# Mutating a minibinder against a DUF4440 domain

The binder covers a mostly helical patch of a DUF4440 domain-containing protein, along with the loops beside it. This surface mixes acidic side chains with tryptophan, alanine and proline, and the 85-residue minibinder meets it with its second and third helices.

Target sequence: MEIDRPEVVAEVAAAFAAYEAALVAGEPDRIVEFFWQSPETVRYGIADQQTGIEEQRAWRWAQPPLPAGRRLRDTRITTFGADYAVVNTLFEYPGGTVAGRQSQTWVRLPAGWRIVAAHVSEPAASVVGRDR

Starting binder: SERERRLAELRRELDRILEESARLAEEAAKYDPKLARLIRLMIKYGKQALEYYVARGDVEGAEALVENHRKKFPEPIEMLEEAKR

Predicted complex (target, then binder):
Amino acid sequence: MEIDRPEVVAEVAAAFAAYEAALVAGEPDRIVEFFWQSPETVRYGIADQQTGIEEQRAWRWAQPPLPAGRRLRDTRITTFGADYAVVNTLFEYPGGTVAGRQSQTWVRLPAGWRIVAAHVSEPAASVVGRDR
Amino acid sequence: SERERRLAELRRELDRILEESARLAEEAAKYDPKLARLIRLMIKYGKQALEYYVARGDVEGAEALVENHRKKFPEPIEMLEEAKR
């Protein structure tokens, strides 16, 4: 199994960039199409979770547009063979917001690269030394 | 506090929109069960998002959430009317 074939990394990078553009544009129907269209697709969000694409479609409809100024940093794309990838990134907003974290599993399906699982999180305010 | 009062106002406003959506879901169930399920999920996620913003004291986020729901509320109504045809 070849890791990080340049052409495969480039394909995933392009798909990820297109996903990020849809997310920033606040286009729910576009965003959902980057996901595996299956009852098995899972997303764990900061405040919620969706099991299956239909729950995610409803969730995307219910969300307001993201705040302005979203930036990504430390984006890491790793590919395994031609059909599997993991994308990890931090994301930030202006005003000193603590960086959020995204992890995505991408698979090359017949229709193209799709997100099959996703996690989004923020560090808890009490993580550092304010235990109960 | 002023923040707590504002968040309570926003909760009441969202609750009114979501209650109306719940009545739409009941009606939609007579014509299109998939639409009814979709509307019920939209209600669930609206409530979850509000609780997230309230728990953080995030008035701006809650305001954006309520405004988004106010603007989008006509869509389920239009979808139901199409389903009746």

All structures here are computed, as is every verdict on whether a mutation helps, harms or leaves binding alone; nothing is measured. Each round mutates the baseline, the best design so far, and is compared with it.

## 1. What does Tyr52→Phe/Arg56→Glu do in helix 2?

Predicted affinity decreases. Tyr52 rests against target Ile46 and Ala47, whereas Phe keeps only Ala47. Reversing the charge at 56 removes a salt bridge to target Glu122, a plausible cost that a new bridge from binder Arg37 to target Glu54 apparently cannot offset.

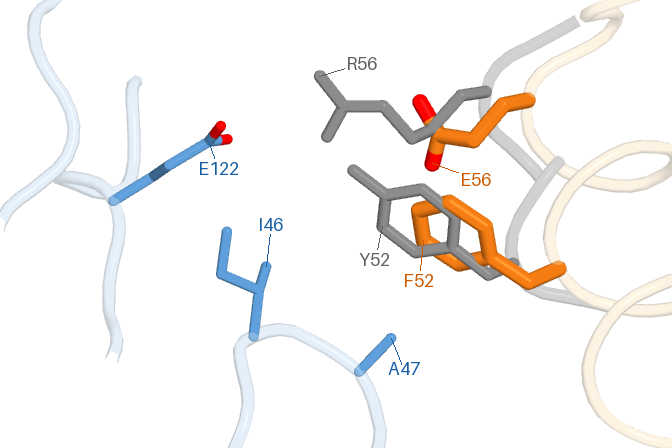
Tyr52→Phe/Arg56→Glu near target Ile46, Ala47 and Glu122, with old side chains gray, new ones orange and target residues blue. Here and below, any dashes link polar atoms that lie close in one sampled model; the description keeps to bonds found in a majority of the models.

## 2. How does Ala64→Tyr fare in helix 3?

The mutant is predicted to bind far more weakly. The binder's Ala64 lies against the target's Pro64, and with Tyr the complex cannot be modelled reliably. The ring probably needs more room than this spot offers.

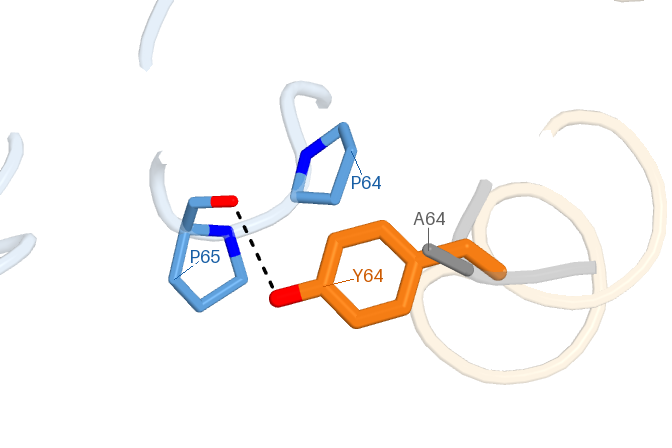
Ala64→Tyr beside target Pro64 and Pro65.

## 3. What about Ala64→Leu/Pro76→Gly?

This pair is far inferior by the score. Leu64 still meets target Pro64, but Gly76 gives up proline's contact with target Trp61, and binder Met42 and Glu75 lose that tryptophan too. Either leucine's bulk or glycine's flexibility could be unsettling helix 3.

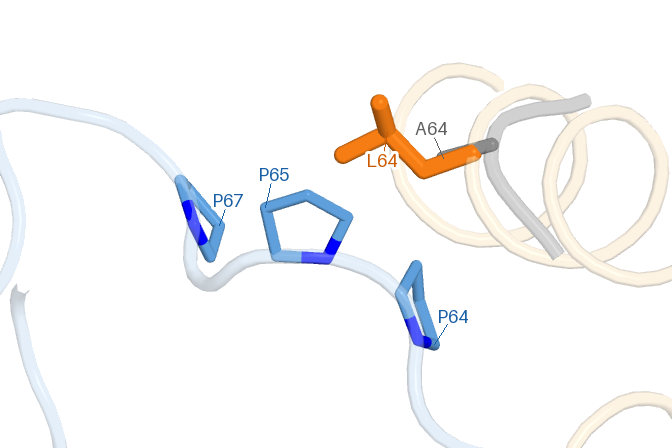
Ala64→Leu with target Pro64, Pro65 and Pro67.

## 4. What follows from Leu41→Ala/Glu75→Phe?

Predicted affinity falls sharply, and no dependable pose emerges. In the baseline, Leu41 in helix 2 covers target Glu55 and Ala58, while Glu75 in helix 3 hydrogen-bonds to target Trp61. Alanine would shrink the first contact and phenylalanine cannot make the second, so either may be responsible.

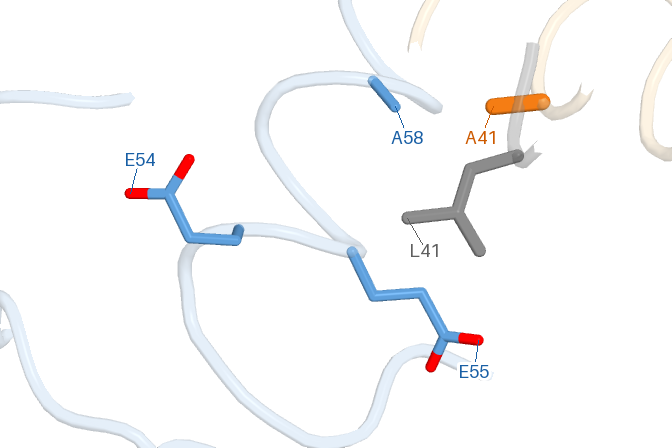
Leu41→Ala with target Glu54, Glu55 and Ala58.

## 5. How does helix 2 respond to Met42→Phe/Tyr45→Asn?

Much weaker binding is predicted, with the binder's placement left uncertain. Met42 lies against target Ala58 and Trp61. Tyr45 spans target Glu55, Ala58 and Trp59, hydrogen-bonding to Glu55 and the Gln49 backbone. Asparagine is probably too short to replace that ring, and phenylalanine may fit less easily than flexible methionine.

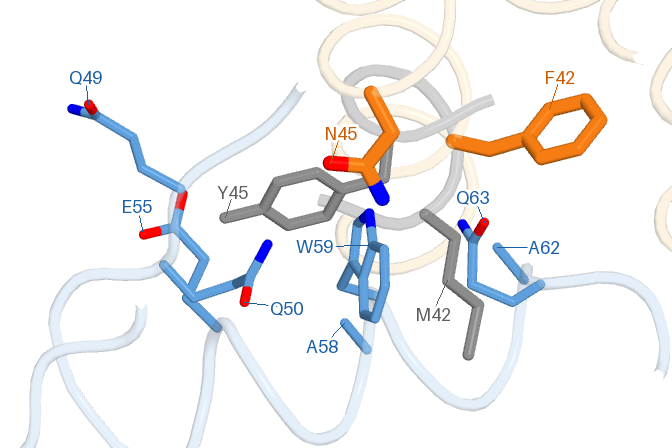
Met42→Phe/Tyr45→Asn with target Gln49, Glu55, Ala58 and Trp59.

## 6. What is the effect of Ala49→Val?

Predicted affinity drops steeply. Ala49 in helix 2 only grazes target Gln63, yet valine leaves no convincing complex. The contacts do not explain this, though branching so near the backbone may suit the helix poorly.

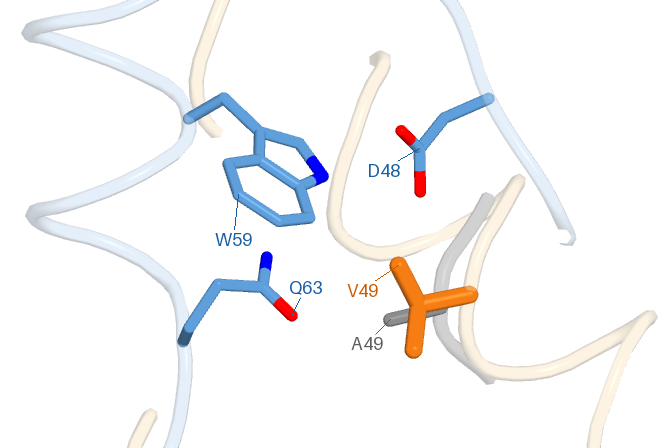
Ala49→Val near target Asp48, Trp59 and Gln63.

## 7. How does Met42→Trp/His69→Ile compare?

It is inferior by the score. Trp42 keeps target Trp61 but trades Ala58 for Ala62, while Ile69 in helix 3 hardly reaches the Ala62 that histidine covers. The larger ring seems to shift the packing without improving it.

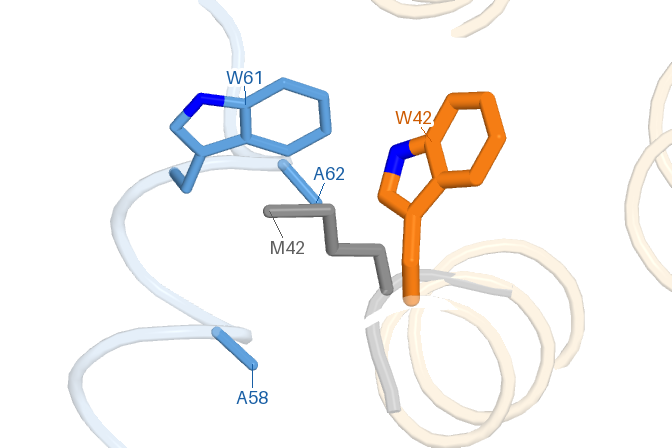
Met42→Trp with target Ala58, Trp61 and Ala62.

## 8. What happens in helix 3 with Leu65→Asp/Asn68→Asp/Glu75→Leu?

The design is predicted to bind much more weakly and has no reliable pose. Baseline Asn68 hydrogen-bonds to the backbone of target Ala62 and Gln63, and aspartate cannot donate such bonds. Asp65 also puts charge where leucine skims target Ala62 and Pro64, and Leu75 cannot hydrogen-bond to target Trp61.

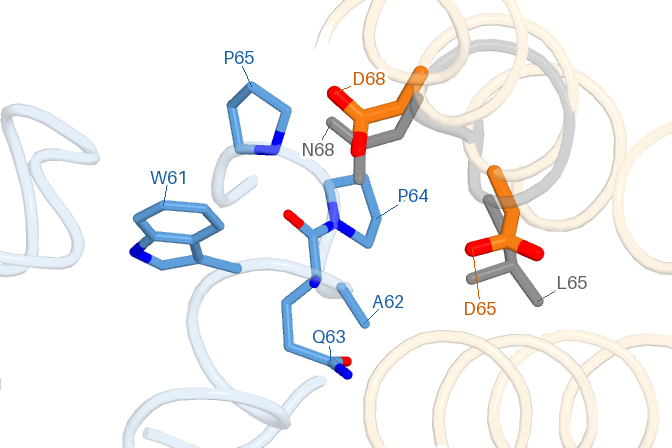
Leu65→Asp/Asn68→Asp along target Trp61 to Pro65.

## 9. What does Tyr52→Glu do?

Predicted affinity increases, and Glu52 enters the baseline. Tyrosine's packing on target Ile46 and Ala47 dwindles to a faint touch on Ala47, so the ring appears dispensable. Binder Arg37 gains a salt bridge to target Glu54, but that also appears in round 1, so the contacts do not fully explain the gain.

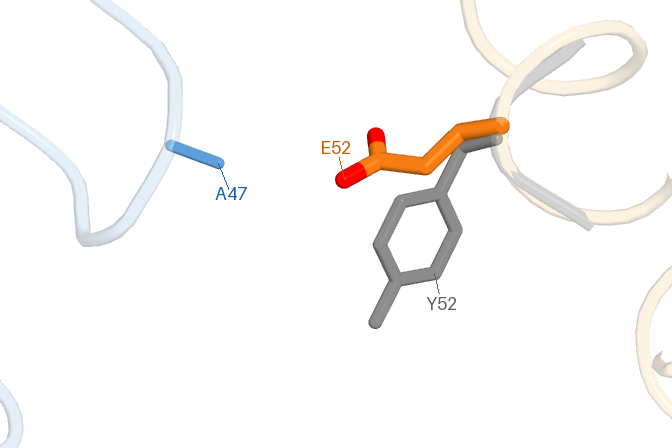
Tyr52→Glu near target Ala47, with the old binder laid onto the new pose.

## 10. Does Lys34→His matter in helix 2?

It does: predicted affinity decreases. Lys34 has no lasting target contact, whereas histidine brushes target Glu54, and binder His69 gains a hydrogen bond to the target's Ala62 backbone. These contacts offer no explanation; lysine's charge may help at a distance near this acidic surface.

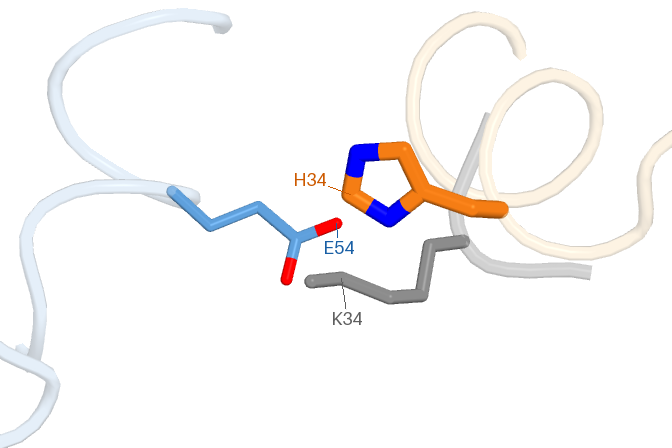
Lys34→His beside target Glu54.

## 11. What comes of Leu38→Asp/Ala49→Val?

The pair is far inferior by the score and yields no trustworthy complex. Leu38 in helix 2 covers target Ala58, a nonpolar contact ill suited to aspartate. However, Val49 alone is very damaging in round 6, so aspartate's share is unknown.

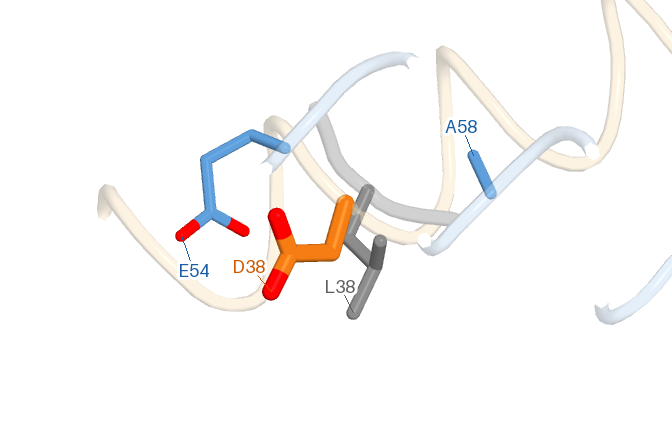
Leu38→Asp with target Glu54 and Ala58.

## 12. How does Tyr45→Phe/Glu75→Ile fare?

Predicted affinity decreases greatly. Phe45 preserves the ring's contacts with target Glu55, Ala58 and Trp59. Ile75 replaces the hydrogen bond to target Trp61 with nonpolar contact, and binder Pro76 loses Trp61. That points tentatively to position 75, although the loss is larger than the contacts suggest.

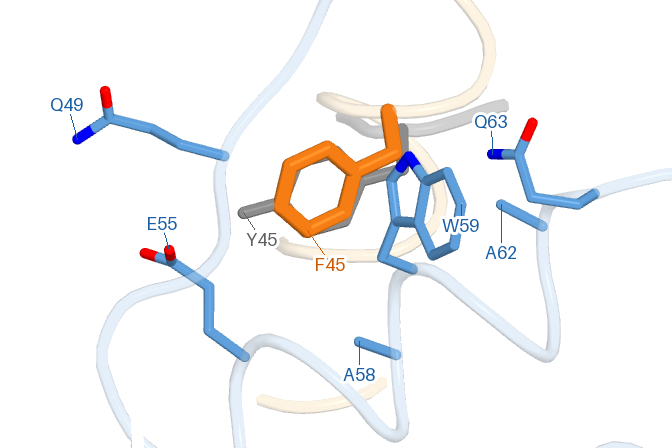
Tyr45→Phe with target Glu55, Ala58 and Trp59.

## 13. And Lys34→His/Ala64→Thr/Asn68→Leu?

Far weaker binding is predicted, without a dependable pose. In this baseline, Asn68 hydrogen-bonds to the backbone of target Trp61 and Gln63, which leucine's side chain cannot do. Thr64 adds bulk against target Pro64, and His34 is already unfavorable alone, so all three may contribute.

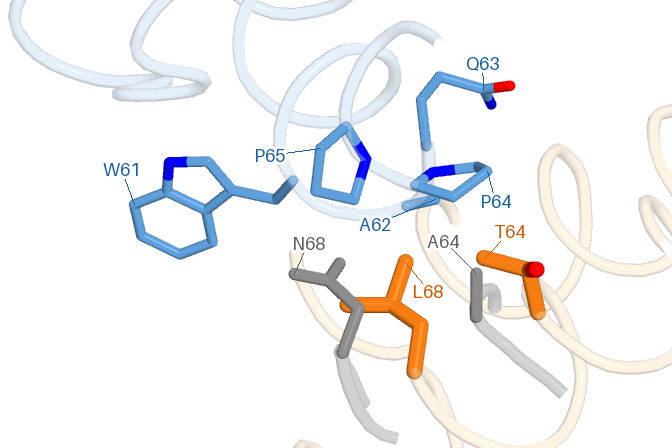
Ala64→Thr/Asn68→Leu along target Trp61 to Pro65.

## 14. What results from Lys34→Gly/Leu65→Ala?

Predicted affinity is much lower. Leu65 now rests on target Pro64, which alanine scarcely reaches; binder His69 also loses target Ala62, and Glu75 its hydrogen bond to target Trp61. Gly34 makes no steady contact, but it removes a charge and may loosen helix 2.

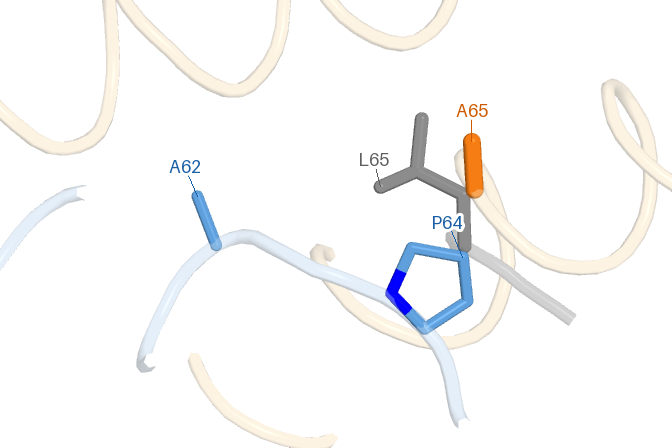
Leu65→Ala with target Ala62 and Pro64.

## 15. How does the interface respond to Gly46→Glu/Leu65→Arg?

The mutant is far inferior by the score, and its position on the target is unresolved. Gly46 in helix 2 lightly touches target Ala62, and Leu65 meets target Pro64. Both mutations bring long, charged side chains to nonpolar partners, which may be hard to accommodate.

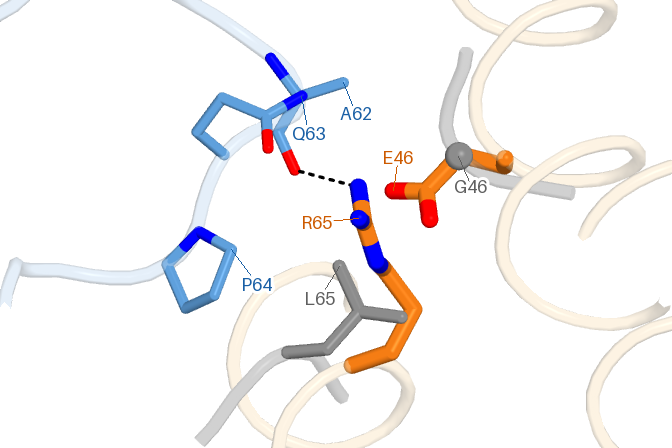
Gly46→Glu/Leu65→Arg with target Ala62, Gln63 and Pro64.

## 16. What does Leu38→Phe/Ala49→Arg/Lys72→Arg do?

This design is predicted to bind more tightly and becomes the baseline. Phe38 extends leucine's contact with target Ala58 to Arg57 and Trp61. Arg49 forms a salt bridge with target Asp48 and a hydrogen bond to Gln63. In helix 3, Arg72 stays against target Trp61, without lysine's backbone hydrogen bond, and also reaches Pro28. Broader packing is a plausible benefit, but no single mutation can be credited.

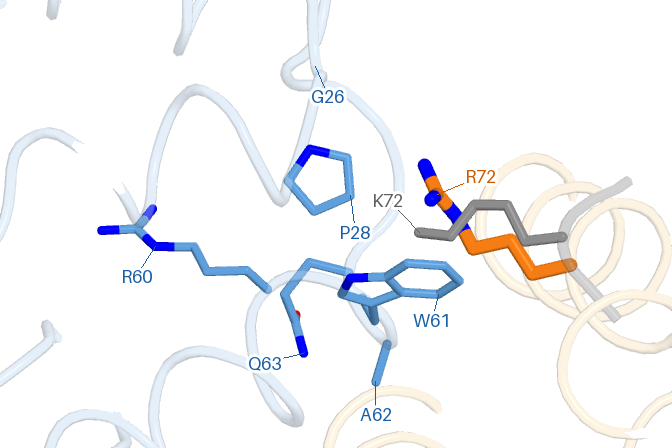
Lys72→Arg with target Pro28, Trp61 and their neighbors.

## 17. What about Tyr45→Phe/Arg49→Asp/His69→Phe?

Predicted affinity is about the same, and the baseline stays. Phe45 keeps target Ala58 and Trp59 and adds Glu55. Asp49 loses the bridge to target Asp48 but still hydrogen-bonds to Gln63. Phe69 covers target Ala62 without histidine's backbone hydrogen bond, while binder Asn68 gains one there. Unless effects cancel, the hydroxyl and the salt bridge seem inessential.

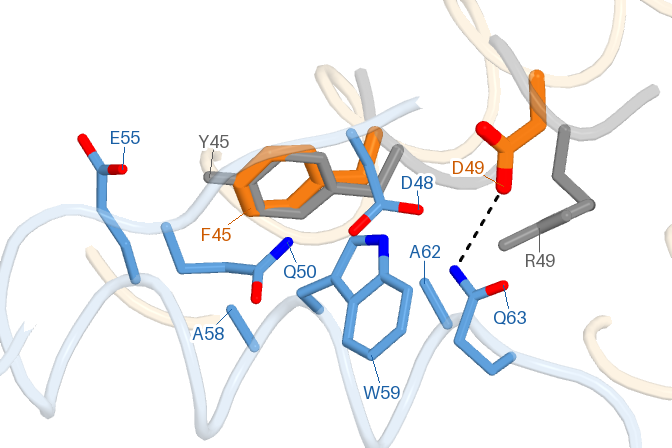
Tyr45→Phe/Arg49→Asp with target Asp48, Glu55, Ala58, Trp59 and Gln63.

## 18. How does Phe38→Ser/Gly46→Ser/Glu52→Gln compare?

It is predicted to bind more weakly. Where Phe38 covers target Arg57, Ala58 and Trp61, serine only skims Glu54 and Ala58. Ser46 and Gln52 keep their predecessors' faint contacts, while binder Asn68 and His69 each lose a hydrogen bond to the target backbone. The missing ring is the likeliest cause, though it is not isolated.

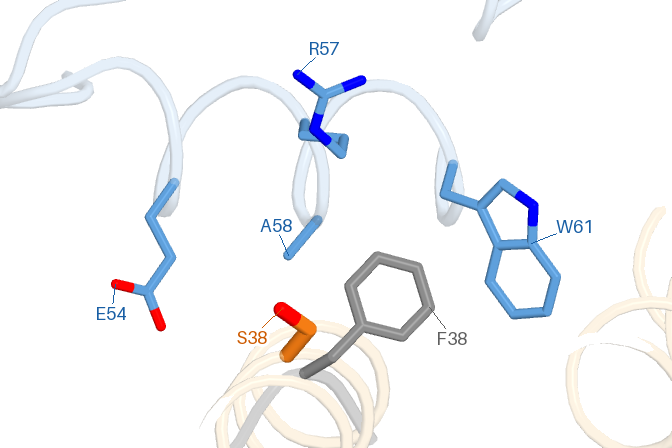
Phe38→Ser with target Glu54, Arg57, Ala58 and Trp61.

## 19. What follows from Arg49→Ala/Pro76→Leu?

The pair is superior by the score and is carried forward. Restoring Ala49 gives up the salt bridge to target Asp48 and the hydrogen bond to Gln63. Leu76 reaches target Trp61, which Pro76 no longer steadily contacts in the baseline. Leucine's nonpolar surface and better fit to a helix may outweigh the lost polar bonds.

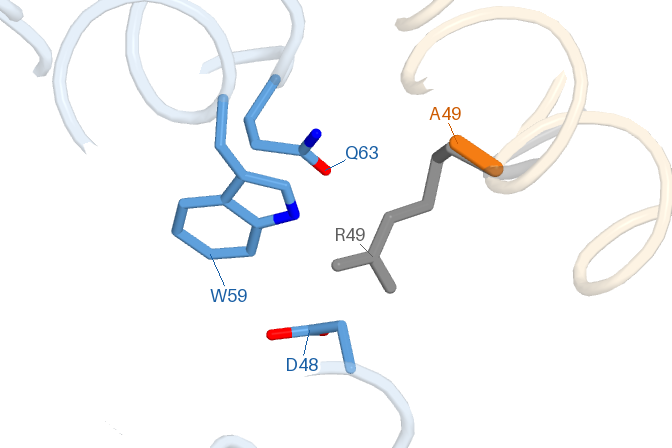
Arg49→Ala near target Asp48, Trp59 and Gln63.

## Which design is best overall?

The round 19 design is best, carrying Leu38→Phe/Tyr52→Glu/Lys72→Arg/Pro76→Leu. It is predicted to bind far more tightly than the start, with a confidently modelled interface.

Final binder: SERERRLAELRRELDRILEESARLAEEAAKYDPKLARFIRLMIKYGKQALEEYVARGDVEGAEALVENHRKRFPELIEMLEEAKR

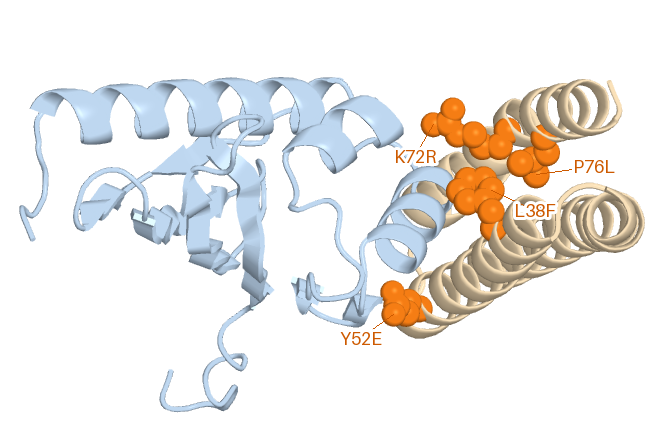
The whole final complex, with the target pale blue, the binder pale orange and side chains that differ from the start as orange spheres.

## What does this target want from a binder?

The predictions favor broad packing around target Trp61, supplied by binder Phe38, Met42, Arg72, Glu75, Leu76 and Met79. Along the same target helix, they favor nonpolar cover for Ala58 and Trp59, including leucine at binder position 41 and an aromatic ring at 45. Binder Arg37 pairs with target Glu54 at the edge.

At the target's Ala62 to Pro64 stretch, the favored binder has a small Ala64, a nonpolar Leu65, a ring at 69 and Asn68 to donate hydrogen bonds to the backbone. Elsewhere on the binder, glutamate is preferred to tyrosine at 52, and lysine to histidine at 34.

The clearest things to avoid are tyrosine at binder position 64 and valine at 49, each very costly alone in the predictions. Evidence from combined mutations also argues, less firmly, against shrinking 38, 41 or 45, placing charge at 46 or 65, and replacing Arg56, Asn68 or Glu75.